# Binding a basic loop surface on an Acidocella DUF6362 protein

A surface of loops and arginines poses a mixed chemical problem: its backbone groups and charges are well served by water, and a binder must compensate for any water it displaces. The site studied here, on a DUF6362 domain-containing protein from Acidocella, was such a surface. No affinities were measured; all structures and outcomes were predictions.

Target sequence: MMTEGEIIARLEEAGATVLAMPGRGYSTGLRTTRLEVVHTALDAYGWQTPRLRAPAPDAAAMGRMDEAFSWLAFIPEGKYVIRRIVGARALVHPLTGRHLYPWRRLGEMLGADHKSIQRWHGQGIGIIAARWLK

Starting 84-residue minibinder: DEELYYAIQETAAMMKETDDPEIFIGLMEILFELLEGYEEIGAEILLNVLEKNPQYREYVKEFLEKRGVDNKKYLEEIEDELDQ

The two are predicted to dock like this:
């Protein structure tokens, strides 16, 4: 059974993994619906592979990334804004450890106060965690 | 270069753990030597370190100001992270 903290850590690990992948977080020719909110956030951010970069992820890291991002689908489409927040917040710079989207940047993007963004993020994490309690 | 990446990560990890200000300052200087030509990346790493070890906020602020890095917005973002 996973705690909310463990879920957040796995999502952030996944975000760092996708940012360390060649091709600016996209795999050419591969797009999946589970990654849609993550790829949309990367495109809006304008991520470019830096000259100074983390090592490319191995197959095990890619598998862990795929599993963690699959949890975004537990957040219903009726709460799509929450899914977007959780996906974008998972994007952690693989070298610096910083979130690409600080709470206030998400607030500006979505037209909401950053405290509301934090609360909706927690609701999304709670939805994912509730799936594990069953 | 993987060796540089791991040296940066190890330096940052030590900065997150130390409670000796002289060691922290020395590690900050080492970090910026490793990141010569990448000072904006170095600043971002220091701000991430402050999330785990906020007692050195004034040392980081002074260091970045000496290097001409505008840190006012970044330090505000750290307060938002610490207020969770």
């Amino acid at each position: 059974m996973m705690t909310e903290g463990e879920i957040i850590a796995r999502l952030e690990e996944a975000g760092a993994t996708v940012l360390a992948m060649p091709g600016r977080g996209y795999s050419t020719g591969l797009r999946t619906t589970r990654l849609e909110v993550v790829h949309t956030a990367l495109d809006a951010y304008g991520w470019q592979t830096p000259r100074l970069r983390a090592p490319a992820p191995d197959a095990a890291a890619m598998g862990r990334m795929d599993e963690a991002f699959s949890w975004l689908a537990f957040i219903p489409e009726g709460k799509y804004v929450i899914r977007r927040i959780v996906g974008a917040r998972a994007l952690v710079h693989p070298l610096t450890g910083r979130h690409l989207y600080p709470w206030r940047r998400l607030g500006e993007m979505l037209g909401a106060d950053h405290k509301s963004i934090q609360r909706w993020h927690g609701q999304g994490i709670g939805i994912i965690a509730a799936r594990w309690l069953k | 270069d993987e060796e540089l990446y791991y040296a940066i990560q190890e330096t940052a990890a030590m900065m997150k753990e130390t409670d000796d200000p002289e060691i922290f300052i020395g590690l900050m200087e080492i970090l910026f030597e490793l990141l010569e030509g990448y000072e904006e990346i170095g600043a971002e790493i220091l701000l991430n370190v402050l999330e785990k070890n906020p007692q050195y906020r004034e040392y980081v602020k002074e260091f970045l100001e000496k290097r001409g890095v505008d840190n006012k917005k970044y330090l505000e973002e750290i307060e938002d992270e610490l207020d969770q």

Initially, binder helix 1 lay against target Leu52, Ala54, Pro55 and Leu95, helix 3 followed target Leu95 to Arg98, and helix 5 offered carboxylates to target Arg89, Arg98 and Arg104. Each mutant was compared with the best design so far, the parent, and succeeded it only if predicted to be better.

## The target's Leu95–Arg98 loop and its flanks

With D1S+A12R+I45V, the binder was predicted to bind better, and this mutant became the parent. Binder Arg12 reached the backbone of target Leu95, making a hydrogen bond unavailable to alanine. Val45 rested on target Thr96 as isoleucine had, Ser1 made no lasting contact, and binder Tyr5 lost its hydrogen bond to target Pro94. The new bond plausibly helped, although no replacement was tested alone.

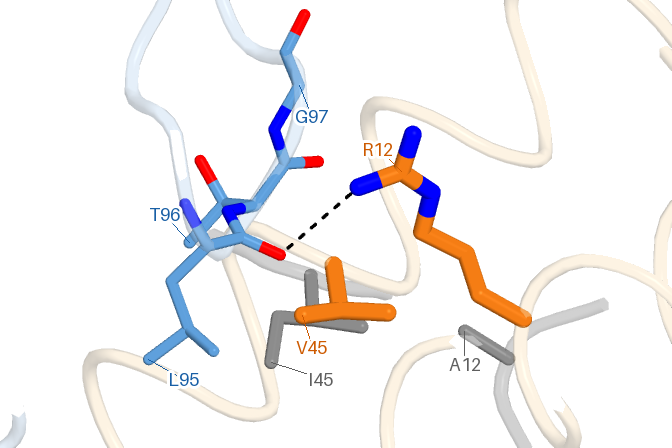
A12R and I45V beside target Leu95, Thr96 and Gly97, with old side chains gray, new ones orange and target residues blue. Dashes in these pictures mark polar contacts in a single prediction; only those that persist from model to model count as bonds in the text.

The binder bearing R12W+N48Y was predicted to stick far less well than the parent and could not be placed reliably. Binder Arg12 and Asn48 had hydrogen-bonded to the backbone of target Leu95 and Gly97, respectively, and bulky rings were probably poor substitutes.

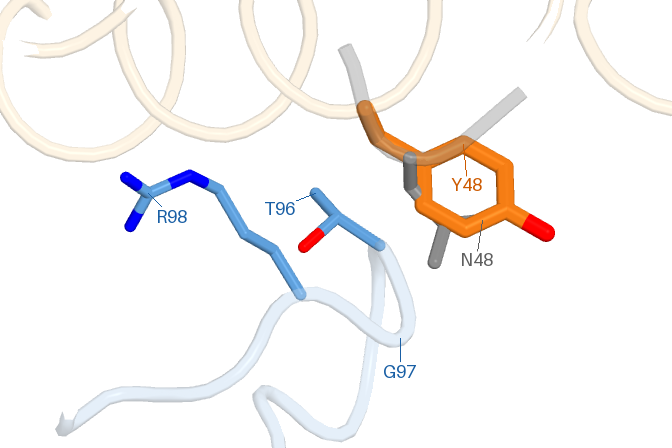
N48Y beside target Thr96, Gly97 and Arg98.

Swapping in I41K+E44K+E81A gave a much weaker predicted binder, again without a dependable bound structure. The replacements removed a hydrophobic contact with target Leu95 and salt bridges to target Arg98 and Arg89. The added lysines may also have been repelled by this basic surface.

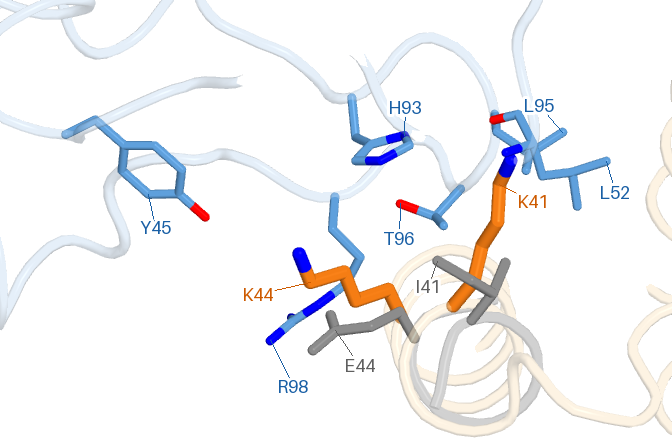
I41K and E44K, overlaid on the parent's pose, near target Leu95, Thr96 and Arg98.

Relative to the parent, L35M+Y38F+D83E sharply lowered predicted affinity, leaving the binding mode uncertain. Binder Tyr38 had leaned on target Leu52, while Leu35 and Asp83 only grazed the target. These contacts did not explain so large a loss from conservative replacements.

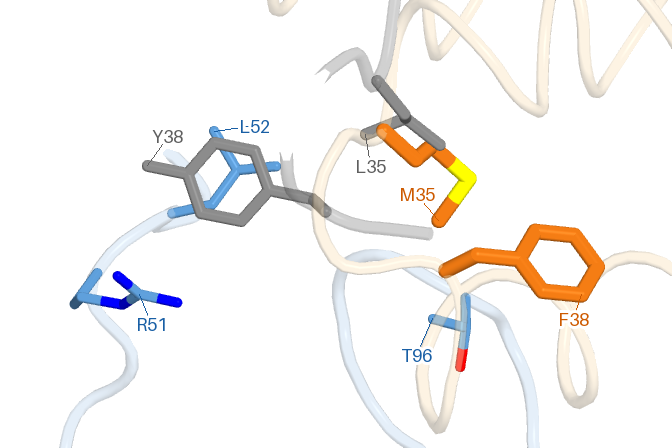
L35M and Y38F, overlaid on the parent's pose, near target Arg51, Leu52 and Thr96.

In the model, R12L+N48R appeared to leave the binder far worse at binding. Binder Leu12 could not replace the hydrogen bond to target Leu95. Arg48 kept the bond to target Gly97 but lost contact with Thr96 and brought positive charge beside Arg98. A new salt bridge from binder Glu76 to target Arg104 evidently did not compensate.

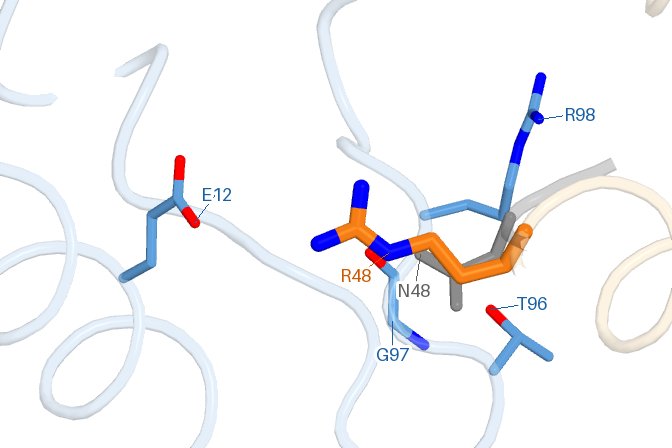
N48R beside target Thr96, Gly97 and Arg98.

## The binder's terminal helices and connecting loop

For Y6K+E77L+E81N, the prediction was little change, so the parent was retained. Salt bridges to target Arg98 and Arg89 disappeared, as did several contacts with target Leu95, while binder Tyr5 regained its bond to target Pro94. The contacts did not account for this tolerance, but the bridges from binder positions 77 and 81 seemed dispensable.

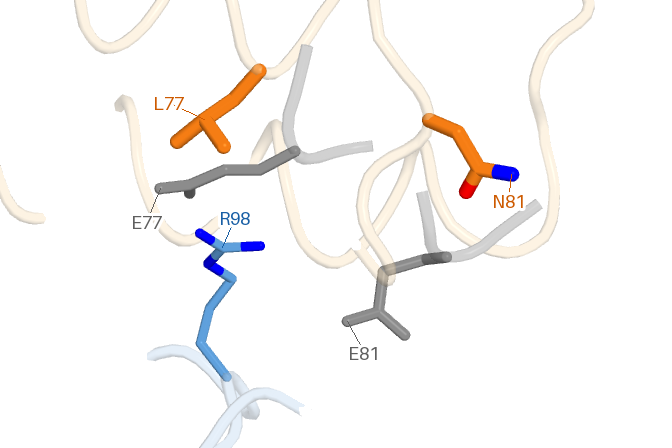
E77L and E81N near target Arg98, with the parent overlaid on the new pose.

When L4V+I8Q+D80E was made, predicted binding worsened. Binder Val4 lost a faint contact with target Leu52, and Gln8 exchanged packing on target Leu95 for a backbone hydrogen bond. Glu80 lost the aspartate's links to target Arg104 and Gln118, suggesting that charge alone was insufficient there.

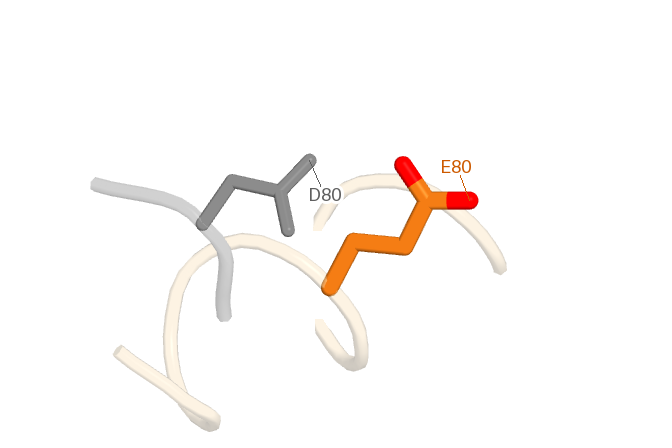
D80E, with the parent overlaid on the new pose and no target residue close enough to draw.

The binder bearing Y38E+Y74M+E77D was expected to stick better than the parent and took its place. Binder residue 38 left target Leu52 and brushed Arg51, perhaps a favorable pairing of charges. Met74 remained marginal, Asp77 kept contact with target Pro102 but gave up the Arg98 bridge, and binder Tyr5 recovered its bond to target Pro94.

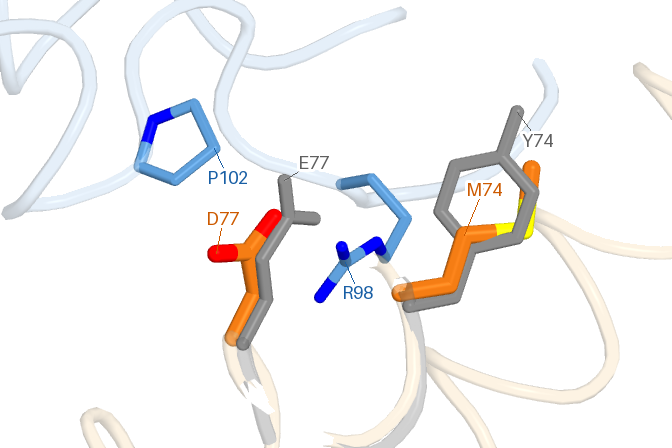
Y74M and E77D near target Arg98 and Pro102.

Swapping in E36P+V69I produced a stronger predicted binder, which was carried forward. Neither loop position contacted the target consistently, before or after, but binder Glu76 gained a salt bridge to target Arg104. Any benefit was probably indirect, perhaps through proline stiffening its loop.

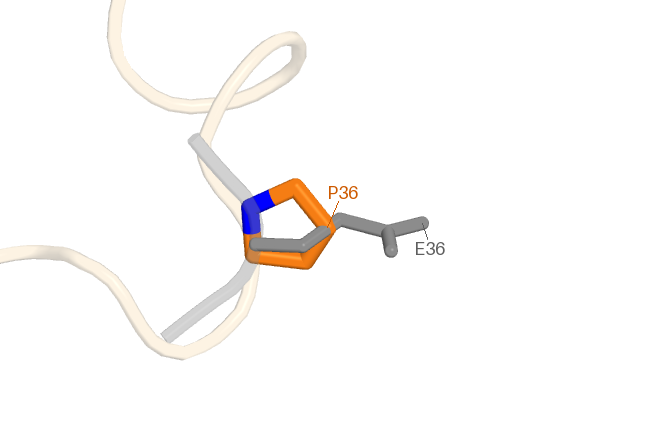
E36P, with no target residue close enough to draw.

Against this parent, D80E+E81I lowered predicted affinity. Binder Glu80 only skimmed target Arg104, and Ile81 forfeited the bonds to target Arg89 and Trp103. Binder Arg12 also lost its backbone bond. Glutamate had again failed to reproduce the Asp80 salt bridge, possibly because its extra methylene misplaced the carboxylate.

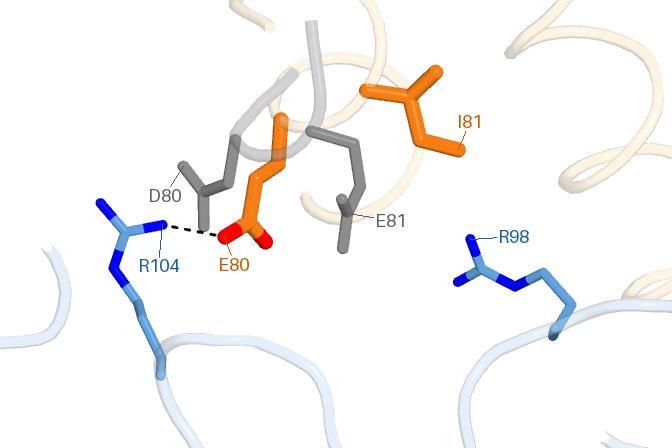
D80E and E81I near target Arg98 and Arg104, with the parent overlaid on the new pose.

## Around target Thr96, Arg98 and Arg104

In the model, R12Q+E44F+D83E appeared to impair binding severely. Binder Phe44 still covered target Thr96 and Arg98 but could form no salt bridge, and both Gln12 and the unchanged Asn48 lacked the parent's backbone hydrogen bonds. These losses apparently outweighed a new bridge from binder Glu83 to target Lys115.

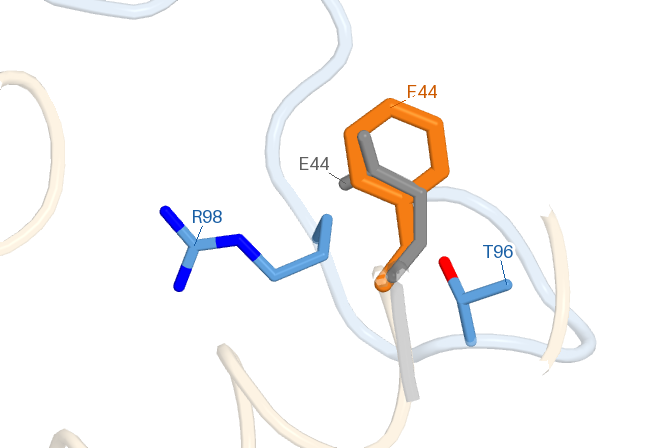
E44F beside target Thr96 and Arg98.

For L47Y+E51M+E76F, the prediction was much worse binding. Binder Tyr47 lay on target Arg98 as leucine had, but Met51 and Phe76 abandoned salt bridges to target Arg98 and Arg104. Removing two acids probably cost more than a new bridge from binder Asp77 to target Arg98 returned.

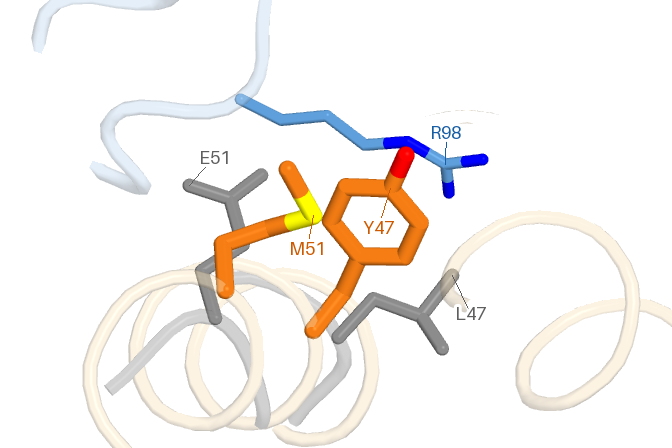
L47Y and E51M beside target Arg98.

With G26N+V45I, the binder was predicted to bind worse. Binder Ile45 touched target Thr96 just as valine had, and position 26, in helix 2, remained outside the interface. The contacts offered no explanation, and either replacement could have been responsible.

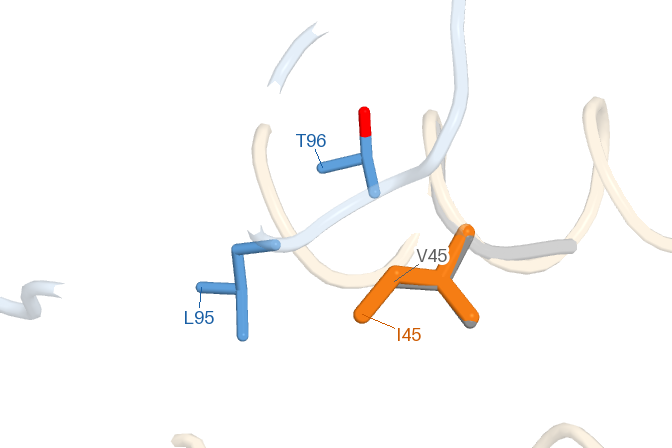
V45I beside target Leu95 and Thr96.

The binder bearing Q9F+E38W+E44Q was expected to stick far less well than the parent. Binder Phe9 lost the hydrogen bond to the target Leu95 backbone. Trp38 lay against target Arg51 and Leu52, sacrificing the salt bridge that Glu38 by then made with Arg51. Gln44 hydrogen-bonded to target Arg98 without pairing its charge, and the binder's Glu76 bridge vanished. Packing and neutral bonds seemed inadequate compensation.

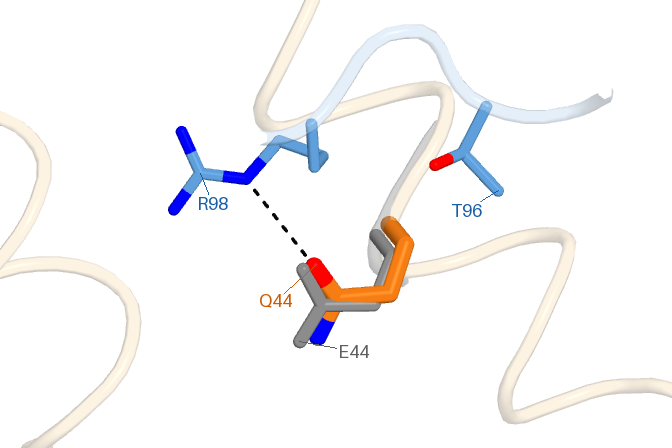
E44Q beside target Thr96 and Arg98.

Swapping in E44D+E76K left a weaker predicted binder. Binder Asp44 still touched target Thr96 and Arg98 but was apparently too short for the salt bridge. Lys76 placed a like charge next to target Arg104, presumably turning attraction into repulsion.

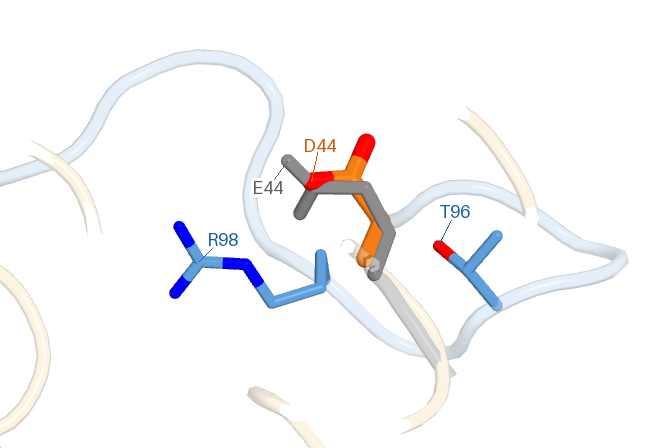
E44D beside target Thr96 and Arg98.

Relative to the parent, I8F+V45T+D77W reduced predicted affinity. Binder Phe8 added contact with target Leu52, Thr45 stayed on target Thr96, and Trp77 spread from target Pro102 to Arg104, Arg105 and Glu108. However, binder Glu2, Leu4 and Tyr6 lost their packing on target Pro55 and Leu52, suggesting that the larger side chains had displaced helix 1.

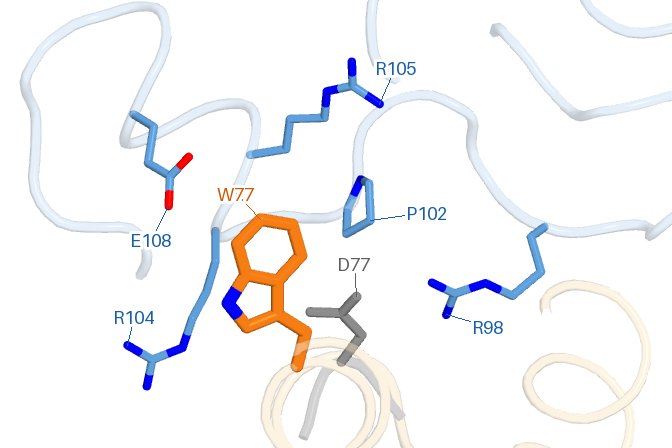
D77W among target Arg98, Pro102, Arg104, Arg105 and Glu108.

In the model, Y6D+I41E+E44K appeared to leave the binder far worse at binding, with no trustworthy placement. Charges replaced the side chains that had covered target Pro55 and Leu95, and lysine again supplanted the glutamate paired with target Arg98. Both desolvation and repulsion were plausible causes.

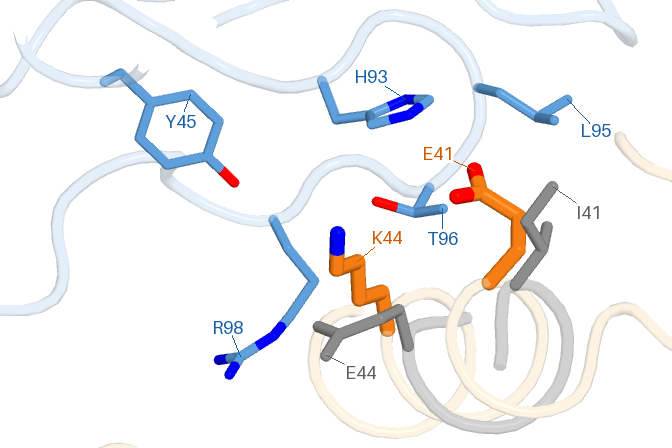
Y6D's companion replacements I41E and E44K, overlaid on the parent's pose, near target Leu95, Thr96 and Arg98.

## The interface as a whole

The best design combined D1S+A12R+I45V, Y38E+Y74M+E77D and E36P+V69I. It was predicted to bind far better than the starting design, through a confidently modelled interface.

Final sequence: SEELYYAIQETRAMMKETDDPEIFIGLMEILFELLPGEEEIGAEVLLNVLEKNPQYREYVKEFLEKRGIDNKKMLEDIEDELDQ

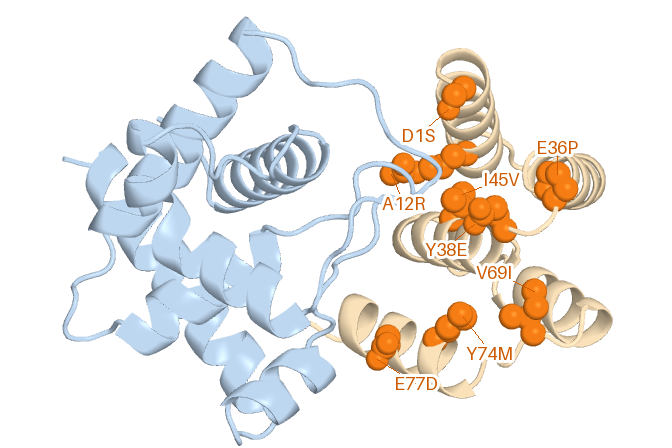
The final complex, with the target pale blue, the binder pale orange and side chains differing from the start as orange spheres.

Because replacements came in groups, individual preferences remained inferences. The predictions favored a binder centered on target Leu95 to Arg98, with Gln9, Arg12 and Asn48 hydrogen-bonding to its backbone and aliphatic Ile8, Ile41 and Val45 covering its leucine and threonine. Binder Leu4, Tyr5 and Tyr6 extended the packing toward target Leu52 and Pro55.

Around this center, they favored acids of suitable length: binder Glu44 and Glu51 for target Arg98, Glu38 for target Arg51, and Glu76 and Asp80 for target Arg104. Every mutant that altered Glu44 fared worse, whereas positions 77 and 81 could lose their charge. The predictions argued against lysine facing the target's arginines, charge at binder position 41, glutamate at 80, and aromatic bulk in place of a backbone hydrogen bond or salt bridge.